# Nanobody substitutions at the surface of a Zavarzinia ferredoxin domain

The target is a (2Fe-2S) ferredoxin domain-containing protein from Zavarzinia.

Target sequence: MAKDTGKALNTGWDDIVLVCAKCERKLKGGFGPSGKKDLSKVLARALDEQGARIGVVETLCLDVCPRGGVTALLASRPGRFSVIREGTPVEDALAALDLDEAQSG

Starting nanobody (VHH), with both chains numbered sequentially: EVQLVESGGGLVQPGGSLRLSCAASGRTSIIKIMAWFRQAPGQEREFVAGIIWKDGETLYADSVRGRFTNSRDNSKNTLYLQMNSLRAEDTAVYYCAANYISLRKYMREPKFYKYWGQGTLVTVSS

Modelled complex:
């Protein structure tokens, strides 16, 4: 059991996509081929299928409240929020996050 | 939804040149990165060269740097590989690959690529 504060565990992730859970609950889906999936699940599946070592984690409200969309960001770039509109294909959602620029800089 | 077709392979003498083409069709607007891999019998698939589609930034495997040149024609959605100064160890099936995620760090990894062509054989022999 991990009972000691300060003990580190290596995740093997190169970055983390943080997705606003409140935005997802308000939107109740809106992504994927059927339009019924949460953004976080669609992103996680796509990254996993491609072998990218990038985690997708839901987070508490980011105080950005978009209409018809979900706020997300990269942990490596905490000062840049992206709003991903309902119905955005996974390819375009990943492009909006600009994963390559974040990893290079 | 994206199809890749390689062409241009063949038999060539050591020191010779070949130009490979990879034509993309279908839903090509989603392509963000493309690459060439090669596989010789009994070996793992090896990265050769990759390109970020938007700006044309290219990376090469050390074994081909200075001999191979990657280039693209955006209007035809076609990736080219100019192979000069060919050696026997360049003999392999050459595969074109593409992905809709632009992750430079993963460019060298075959698992990263969602779309693959069926390959074109390059044989370098005297």
């Amino acid at each position: 059991m991990a009972k000691d504060t300060g003990k580190a565990l290596n995740t093997g992730w190169d970055d983390i996509v943080l997705v606003c859970a409140k935005c997802e609950r308000k939107l109740k889906g809106g992504f994927g081929p059927s339009g019924k999936k949460d953004l976080s699940k669609v992103l996680a599946r796509a990254l996993d299928e491609q072998g990218a070592r990038i985690g997708v984690v839901e987070t508490l409200c980011l105080d950005v409240c978009p209409r018809g969309g979900v706020t997300a960001l990269l942990a490596s770039r905490p000062g840049r929020f992206s709003v991903i509109r309902e119905g955005t294909p996974v390819e375009d959602a990943l492009a909006a996050l600009d994963l390559d620029e974040a990893q290079s800089g | 939804e994206v199809q890749l077709v390689e062409s241009g392979g063949g038999l060539v003498q050591p020191g010779g040149s070949l130009r490979l083409s990879c034509a993309a069709s279908g839903r090509t607007s989603i392509i963000k990165i493309m690459a060439w891999f090669r596989q010789a019998p009994g070996q793992e698939r090896e990265f050769v060269a990759g390109i970020i589609w938007k700006d044309g930034e290219t990376l090469y495997a050390d074994s081909v740097r200075g001999r191979f040149t990657n280039s693209r024609d955006n209007s035809k959605n076609t990736l080219y590989l100019q192979m000069n100064s060919l050696r026997a160890e360049d003999t392999a099936v050459y595969y074109c690959a593409a992905n809709y995620i632009s992750l430079r760090k993963y460019m060298r990894e075959p698992k990263f690529y969602k779309y693959w062509g069926q390959g074109t054989l390059v044989t370098v022999s005297s």

Every structure and binding outcome described here is a computational prediction, not a measurement.

## CDR3 and the surface around target Gln50

The first candidate changes Tyr100 to Val and Tyr106 to Trp in the binder's CDR3 loop. There is reason to expect that this makes binding weaker. In the starting design, Tyr100 hydrogen-bonds to target Gln50 and rests against Glu91 and Leu94, while Tyr106 hydrogen-bonds to target Asp14 and the backbone of Arg53. Valine is short and nonpolar, and tryptophan is bulkier than tyrosine and lacks its hydroxyl. The candidate has no reliable modelled pose, so neither substitution can be singled out, and the starting design remains the current lead.

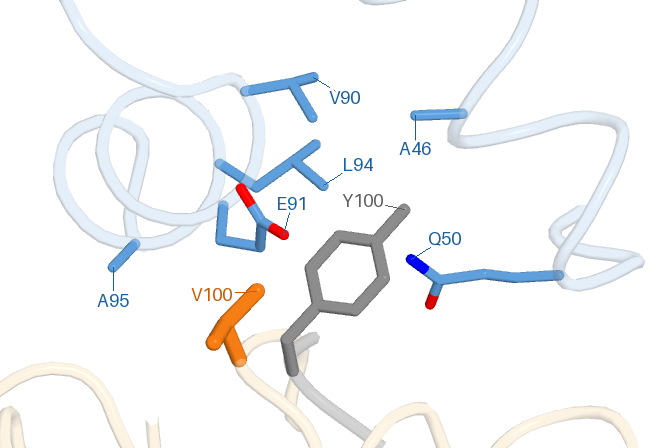
Tyr100 to Val near target Gln50, Glu91 and Leu94, with the old side chain in gray, the new one in orange and target residues in blue. In every panel, a dashed line is a polar contact in that particular model; the discussion ignores those that don't recur across predictions.

Following Ile101 to Met and Tyr115 to His, both in CDR3, the complex is predicted to show improved binding. Ile101 lies against target Gln50 and Leu94, whereas the longer, more flexible methionine reaches a hydrophobic cluster of Leu47, Leu94 and Leu99. Tyr115 has no consistent contact, but histidine hydrogen-bonds to target Glu91. In CDR1, Arg27 loses its salt bridge to that glutamate, Lys32 gains one to target Asp98, and Ile30 and Lys32 both meet target Ala95. Better filling of the leucine cluster is a plausible reason for the gain, although the substitutions are not tested apart. Both enter the current lead.

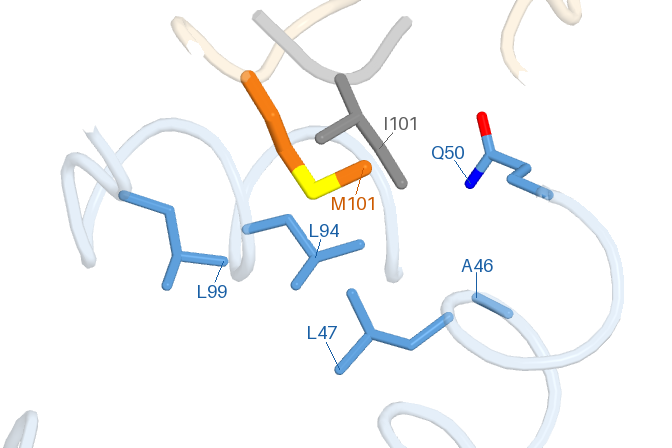
Ile101 to Met beside target Leu47, Gln50, Leu94 and Leu99.

Provided Asn99 to Leu and Lys111 to Phe are both present in CDR3, the binder's hold is predicted to loosen greatly. Asn99 hydrogen-bonds to target Gln50, and Lys111 lies along target Glu49, Gln50 and Gly51. The replacements put purely hydrophobic side chains against a polar, acidic surface, which may be why no dependable pose emerges. The current lead is unchanged.

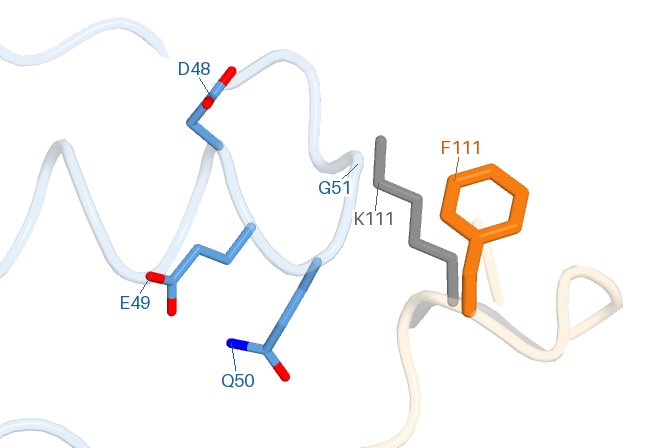
Lys111 to Phe, laid onto the earlier design's pose, near target Asp48, Glu49, Gln50 and Gly51.

The next candidate changes only Lys114 to Pro, late in CDR3, and there is reason to expect stronger binding. Lysine and proline both lie against target Gln50, so the contacts do not explain the gain. Proline restricts backbone rotation and may help hold the loop in its bound shape. Pro114 joins the current lead.

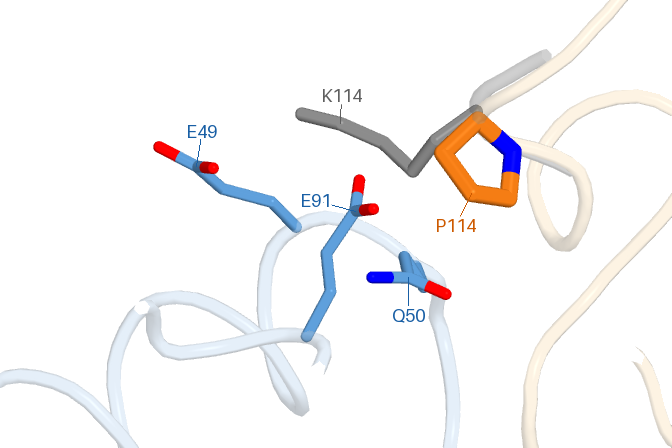
Lys114 to Pro near target Glu49, Gln50 and Glu91.

Following Asn99 to Leu together with Tyr100 to Arg, the modelled complex shows severely impaired binding. Both original residues hydrogen-bond to target Gln50, and the tyrosine also covers Glu91 and Leu94. Arginine might seem a natural partner for Glu91, but the candidate finds no convincing pose. Losing the neighboring bonds to Gln50 together is a possible cause, and the pair is discarded.

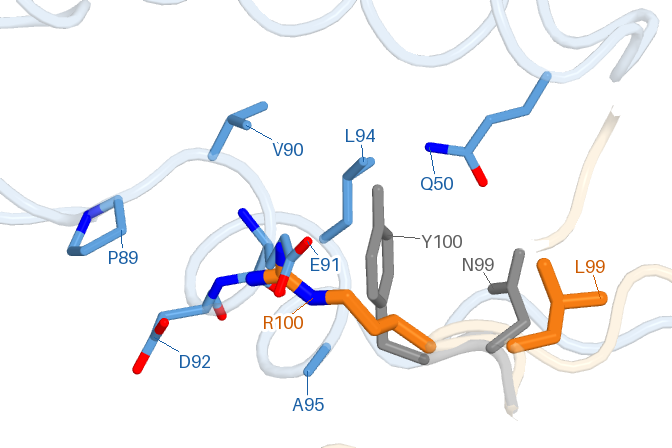
Tyr100 to Arg and Asn99 to Leu, laid onto the earlier design's pose, near target Gln50, Glu91 and Leu94.

## CDR1 and the helix bearing target Ala95

With Lys32 to Arg in CDR1 and Phe112 to Tyr in CDR3, the binder's hold is expected to loosen sharply. Arg32 keeps the lysine's salt bridge to target Asp98 and adds packing and a hydrogen bond to the backbone of target Ala95. Residue 112 only grazes target Gln50 in either form. Elsewhere, His115 loses its bond to target Glu91, but the contacts hardly account for so large a decline. A design can gain local contacts and still fare worse overall, and the current lead stays.

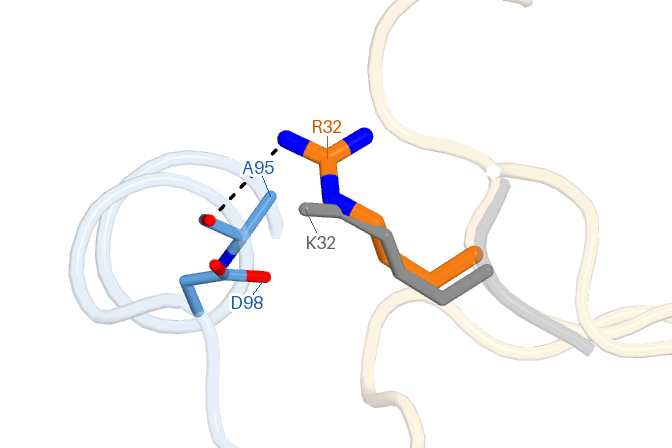
Lys32 to Arg beside target Ala95 and Asp98.

Another candidate pairs Ile30 to Asn in CDR1 with Tyr100 to Pro in CDR3, and there is reason to expect weaker binding. Residue 30 trades nonpolar contact with target Ala95 for packing and a hydrogen bond at target Asp92. Pro100 still touches target Glu91 and Leu94 but cannot supply the tyrosine's bond to Gln50. Binder His115 settles against Glu91, while Lys32 loses its salt bridge to target Asp98. The lost polar links may outweigh the new one, and neither substitution is kept.

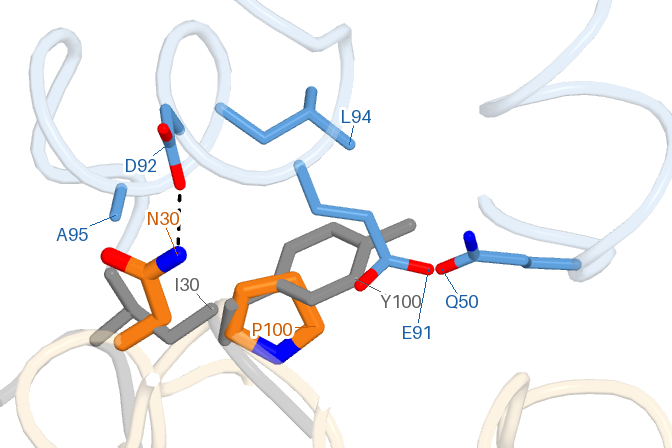
Tyr100 to Pro and Ile30 to Asn near target Gln50, Glu91, Asp92, Leu94 and Ala95.

## The middle of CDR3 and the target loop around Asp100

Following Ser102 to Phe and Arg104 to Lys, the complex is predicted to show greatly impaired binding. Ser102 pairs its backbone with that of target Leu99 and lies against Asp100. Phenylalanine preserves both contacts and extends the backbone pairing to target Glu101. Meanwhile, Arg104's backbone hydrogen bond with Glu101 gives way to simple packing by lysine. A large aromatic ring may suit this acidic loop poorly, or the arginine may be hard to replace, but the contacts do not settle the matter. The current lead stands.

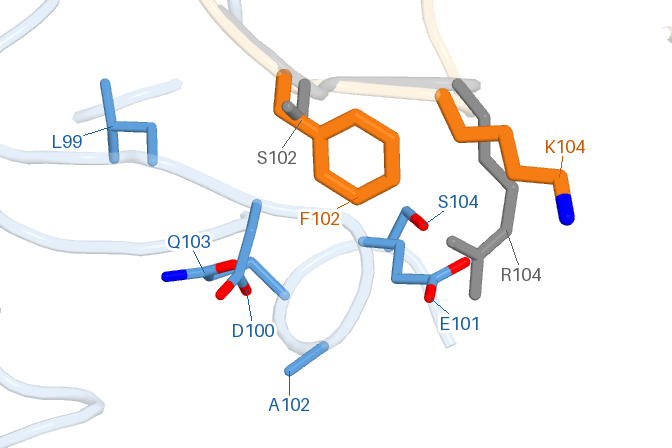
Ser102 to Phe and Arg104 to Lys along target Leu99, Asp100 and Glu101.

When Leu103 to Ala accompanies Arg104 to Lys, the binder's predicted hold loosens drastically. Leu103 nestles among target Ile54, Leu99, Asp100 and Glu101, whereas alanine only brushes Leu99, and Lys104 has no lasting contact. The neighbors suffer too: binder Ser102 and Lys105 lose their backbone bonds to the target loop, and Tyr106 lifts off target Gly51. This suggests that the leucine anchors the whole segment, although Lys104 appears in both of these poor candidates and may share responsibility. Neither change is carried forward.

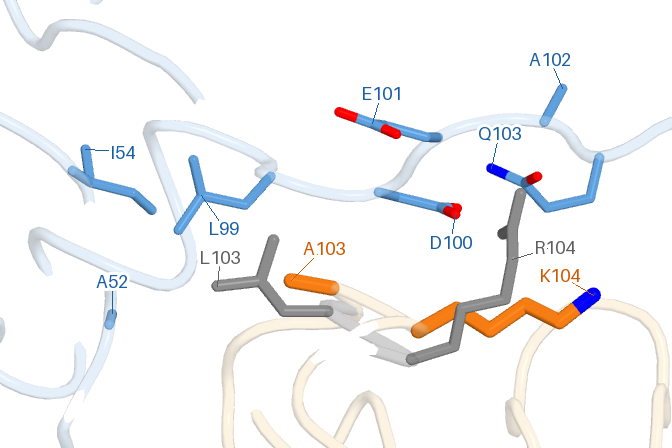
Leu103 to Ala and Arg104 to Lys near target Ile54, Leu99, Asp100 and Glu101.

## Contacts around target Gln50 and Gly51

Lys111 to Phe now appears alone, and there is reason to expect that it makes binding far weaker. The lysine lies against target Gln50 and Gly51, while phenylalanine only skims Glu49 and Gln50. A flexible, positively charged side chain probably suits this acidic helix end better than a rigid hydrophobic ring. This substitution could by itself explain the earlier decline when it was paired with Asn99 to Leu. The current lead keeps its lysine.

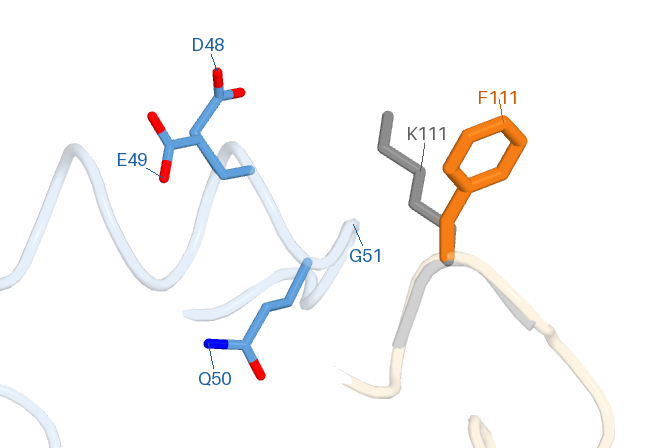
Lys111 to Phe beside target Asp48, Glu49, Gln50 and Gly51.

Following Leu103 to Lys and Tyr106 to Glu, the computed binding is badly impaired. In the current lead, Leu103 contacts the hydrophobic target residues Ile54 and Leu99. Tyr106 lies across target Gly51, Ala52 and Arg53, with hydrogen bonds to Asp14 and the Arg53 backbone. No trustworthy pose results, but lysine would bring a charge into a partly nonpolar site, and glutamate could repel Asp14. Both are set aside.

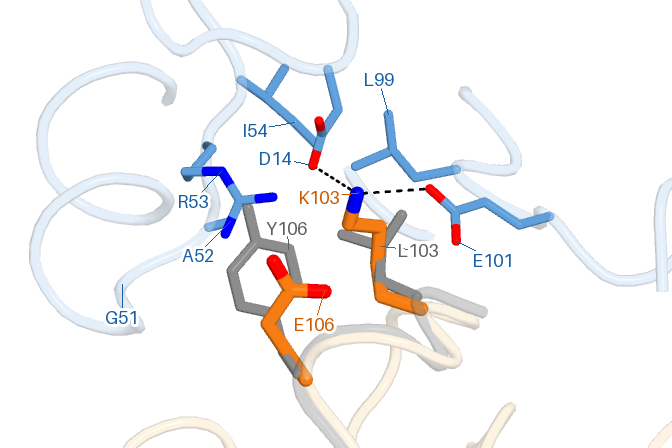
Leu103 to Lys and Tyr106 to Glu near target Asp14, Arg53, Ile54 and Leu99.

Provided Tyr100 to His and Phe112 to Gln are present, the binder's hold is expected to loosen a great deal. Histidine is aromatic and polar, but may be too short to bond to target Gln50 while covering Glu91 and Leu94 as tyrosine does. Phe112 scarcely meets Gln50, so any role it has may lie in supporting the loop. Without a credible pose these remain inferences, and the current lead is retained.

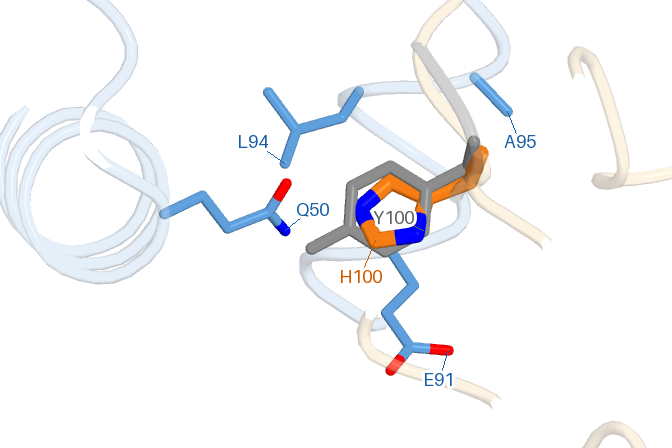
Tyr100 to His near target Gln50, Glu91, Leu94 and Ala95.

For Lys111 to Ser combined with Phe112 to Leu, there is reason to expect much weaker binding. Serine lacks the charge and length of the lysine that lies along target Gln50 and Gly51, and leucine removes the aromatic ring next to it. The bound arrangement is again too uncertain to read. Every replacement of Phe112 so far has accompanied a large decline, though always alongside another substitution. This pair is also dropped.

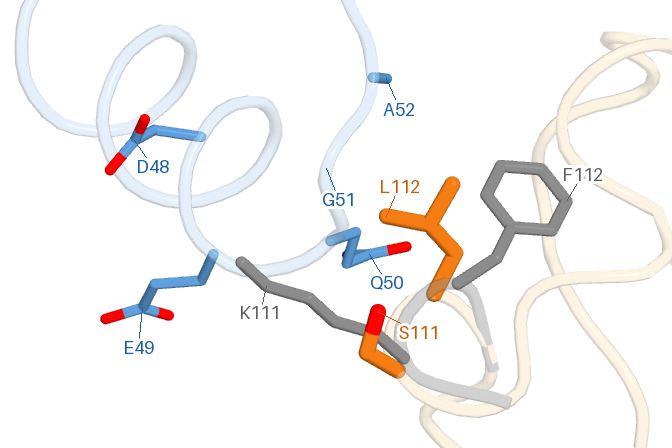
Lys111 to Ser and Phe112 to Leu, laid onto the earlier design's pose, near target Glu49, Gln50 and Gly51.

Following Ser102 to Thr and Lys111 to Arg, the complex is predicted to show improved binding. Arg111 keeps the contacts with target Gln50 and Gly51 and adds hydrogen bonds to the backbone of Asp48 and Glu49. Its guanidinium group is well suited to the carbonyls exposed at a helix end. Thr102 keeps the backbone pairing with target Leu99 and extends it to Glu101, though Phe102 did the same in a poor candidate. Binder Arg104 also gains a salt bridge to target Asp100 as Leu103 loses contact with that residue. The credit cannot be divided, and both substitutions enter the current lead.

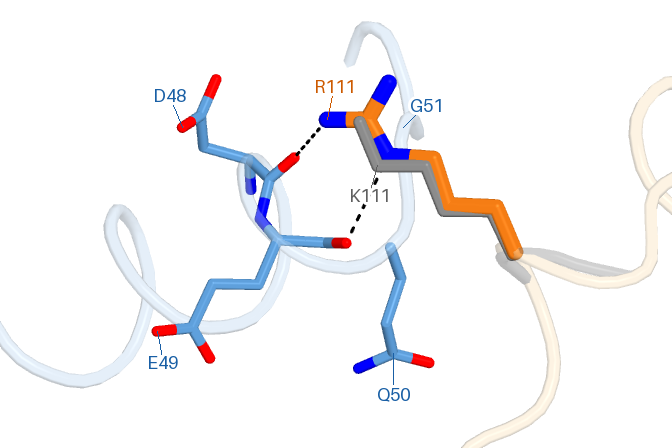
Lys111 to Arg beside target Asp48, Glu49, Gln50 and Gly51.

## The end of CDR3 and target Glu91

With Glu109 to Ser and His115 to Tyr, the binder's modelled grip stays about the same. Residue 109 makes no stable target contact in either form. Tyr115 gives up the histidine's hydrogen bond and only grazes target Glu91. Binder Ile30 shifts from target Asp92 to Glu91, and Pro114 loses contact with target Gln50. The histidine's bond therefore seems dispensable, unless other changes offset its loss. The current lead is kept.

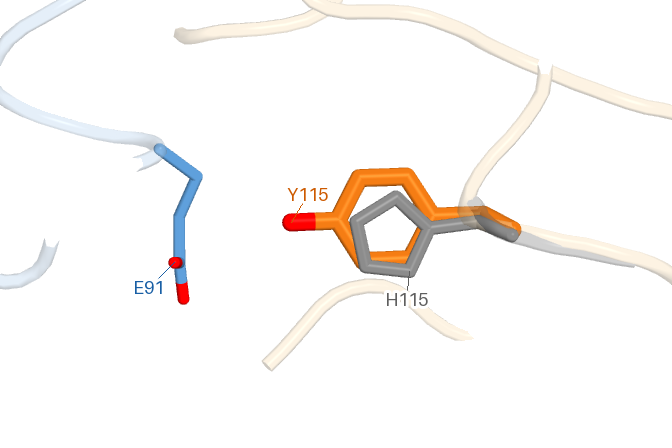
His115 to Tyr beside target Glu91.

The next candidate combines Pro114 to Ala with His115 to Tyr, and there is reason to expect weaker binding. Alanine makes only slight contact with target Gln50, where proline sits against it. Tyr115 again lacks the bond to target Glu91, and Ile30 leaves target Asp92. Because Tyr115 is tolerated in the previous candidate, losing the proline is the likelier cause, consistent with a role in shaping the loop. Neither substitution is adopted.

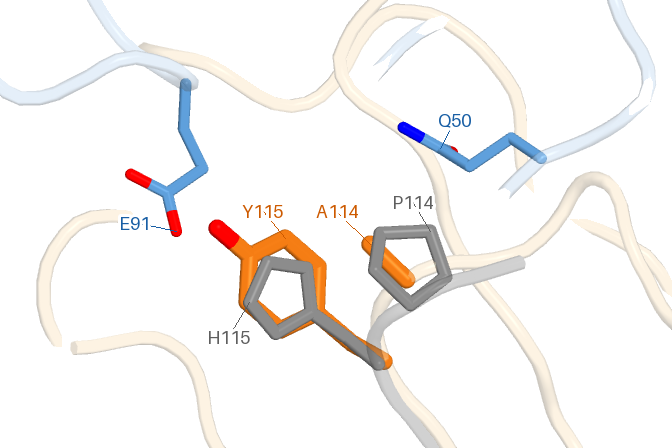
Pro114 to Ala and His115 to Tyr near target Gln50 and Glu91.

## The complex as a whole

The best design carries Ile101 to Met, Ser102 to Thr, Lys111 to Arg, Lys114 to Pro and Tyr115 to His. It is predicted to bind far better than the starting nanobody, with moderate confidence in the modelled interface.

Final sequence: EVQLVESGGGLVQPGGSLRLSCAASGRTSIIKIMAWFRQAPGQEREFVAGIIWKDGETLYADSVRGRFTNSRDNSKNTLYLQMNSLRAEDTAVYYCAANYMTLRKYMREPRFYPHWGQGTLVTVSS

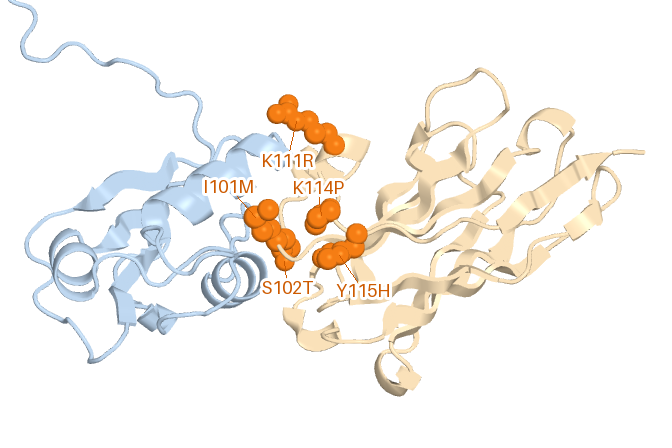
The whole final complex, with the target in pale blue, the binder in pale orange and the side chains that differ from the start as orange spheres.

The predictions favor a CDR3 that combines hydrophobic anchors with well-placed hydrogen bonds. Flexible Met101 fits against target Leu47, Leu94 and Leu99, and Leu103 supplies nonpolar bulk against target Ile54 and Leu99. Binder Asn99 and Tyr100 bond to target Gln50, and Tyr106 links target Asp14 with the Arg53 backbone. A small residue such as threonine suits position 102, where the two backbones pair, and proline is preferred at 114. His115 bonds to target Glu91 but appears less essential.

Around this core, the models favor positive side chains facing the acidic target. Binder Arg111 meets the helix end at Asp48 and Glu49, Arg104 and CDR2's Lys54 pair with Asp100, and Lys105 pairs with Asp14. In CDR1, Lys32 meets target Asp98, and Arg27 meets Glu91 and Asp92.

The clearest thing to avoid is phenylalanine at 111. On evidence from paired substitutions, the predictions also disfavor shrinking or charging Leu103, replacing Asn99, Tyr100, Tyr106 or Phe112, and treating lysine and arginine as interchangeable at 32 or 104.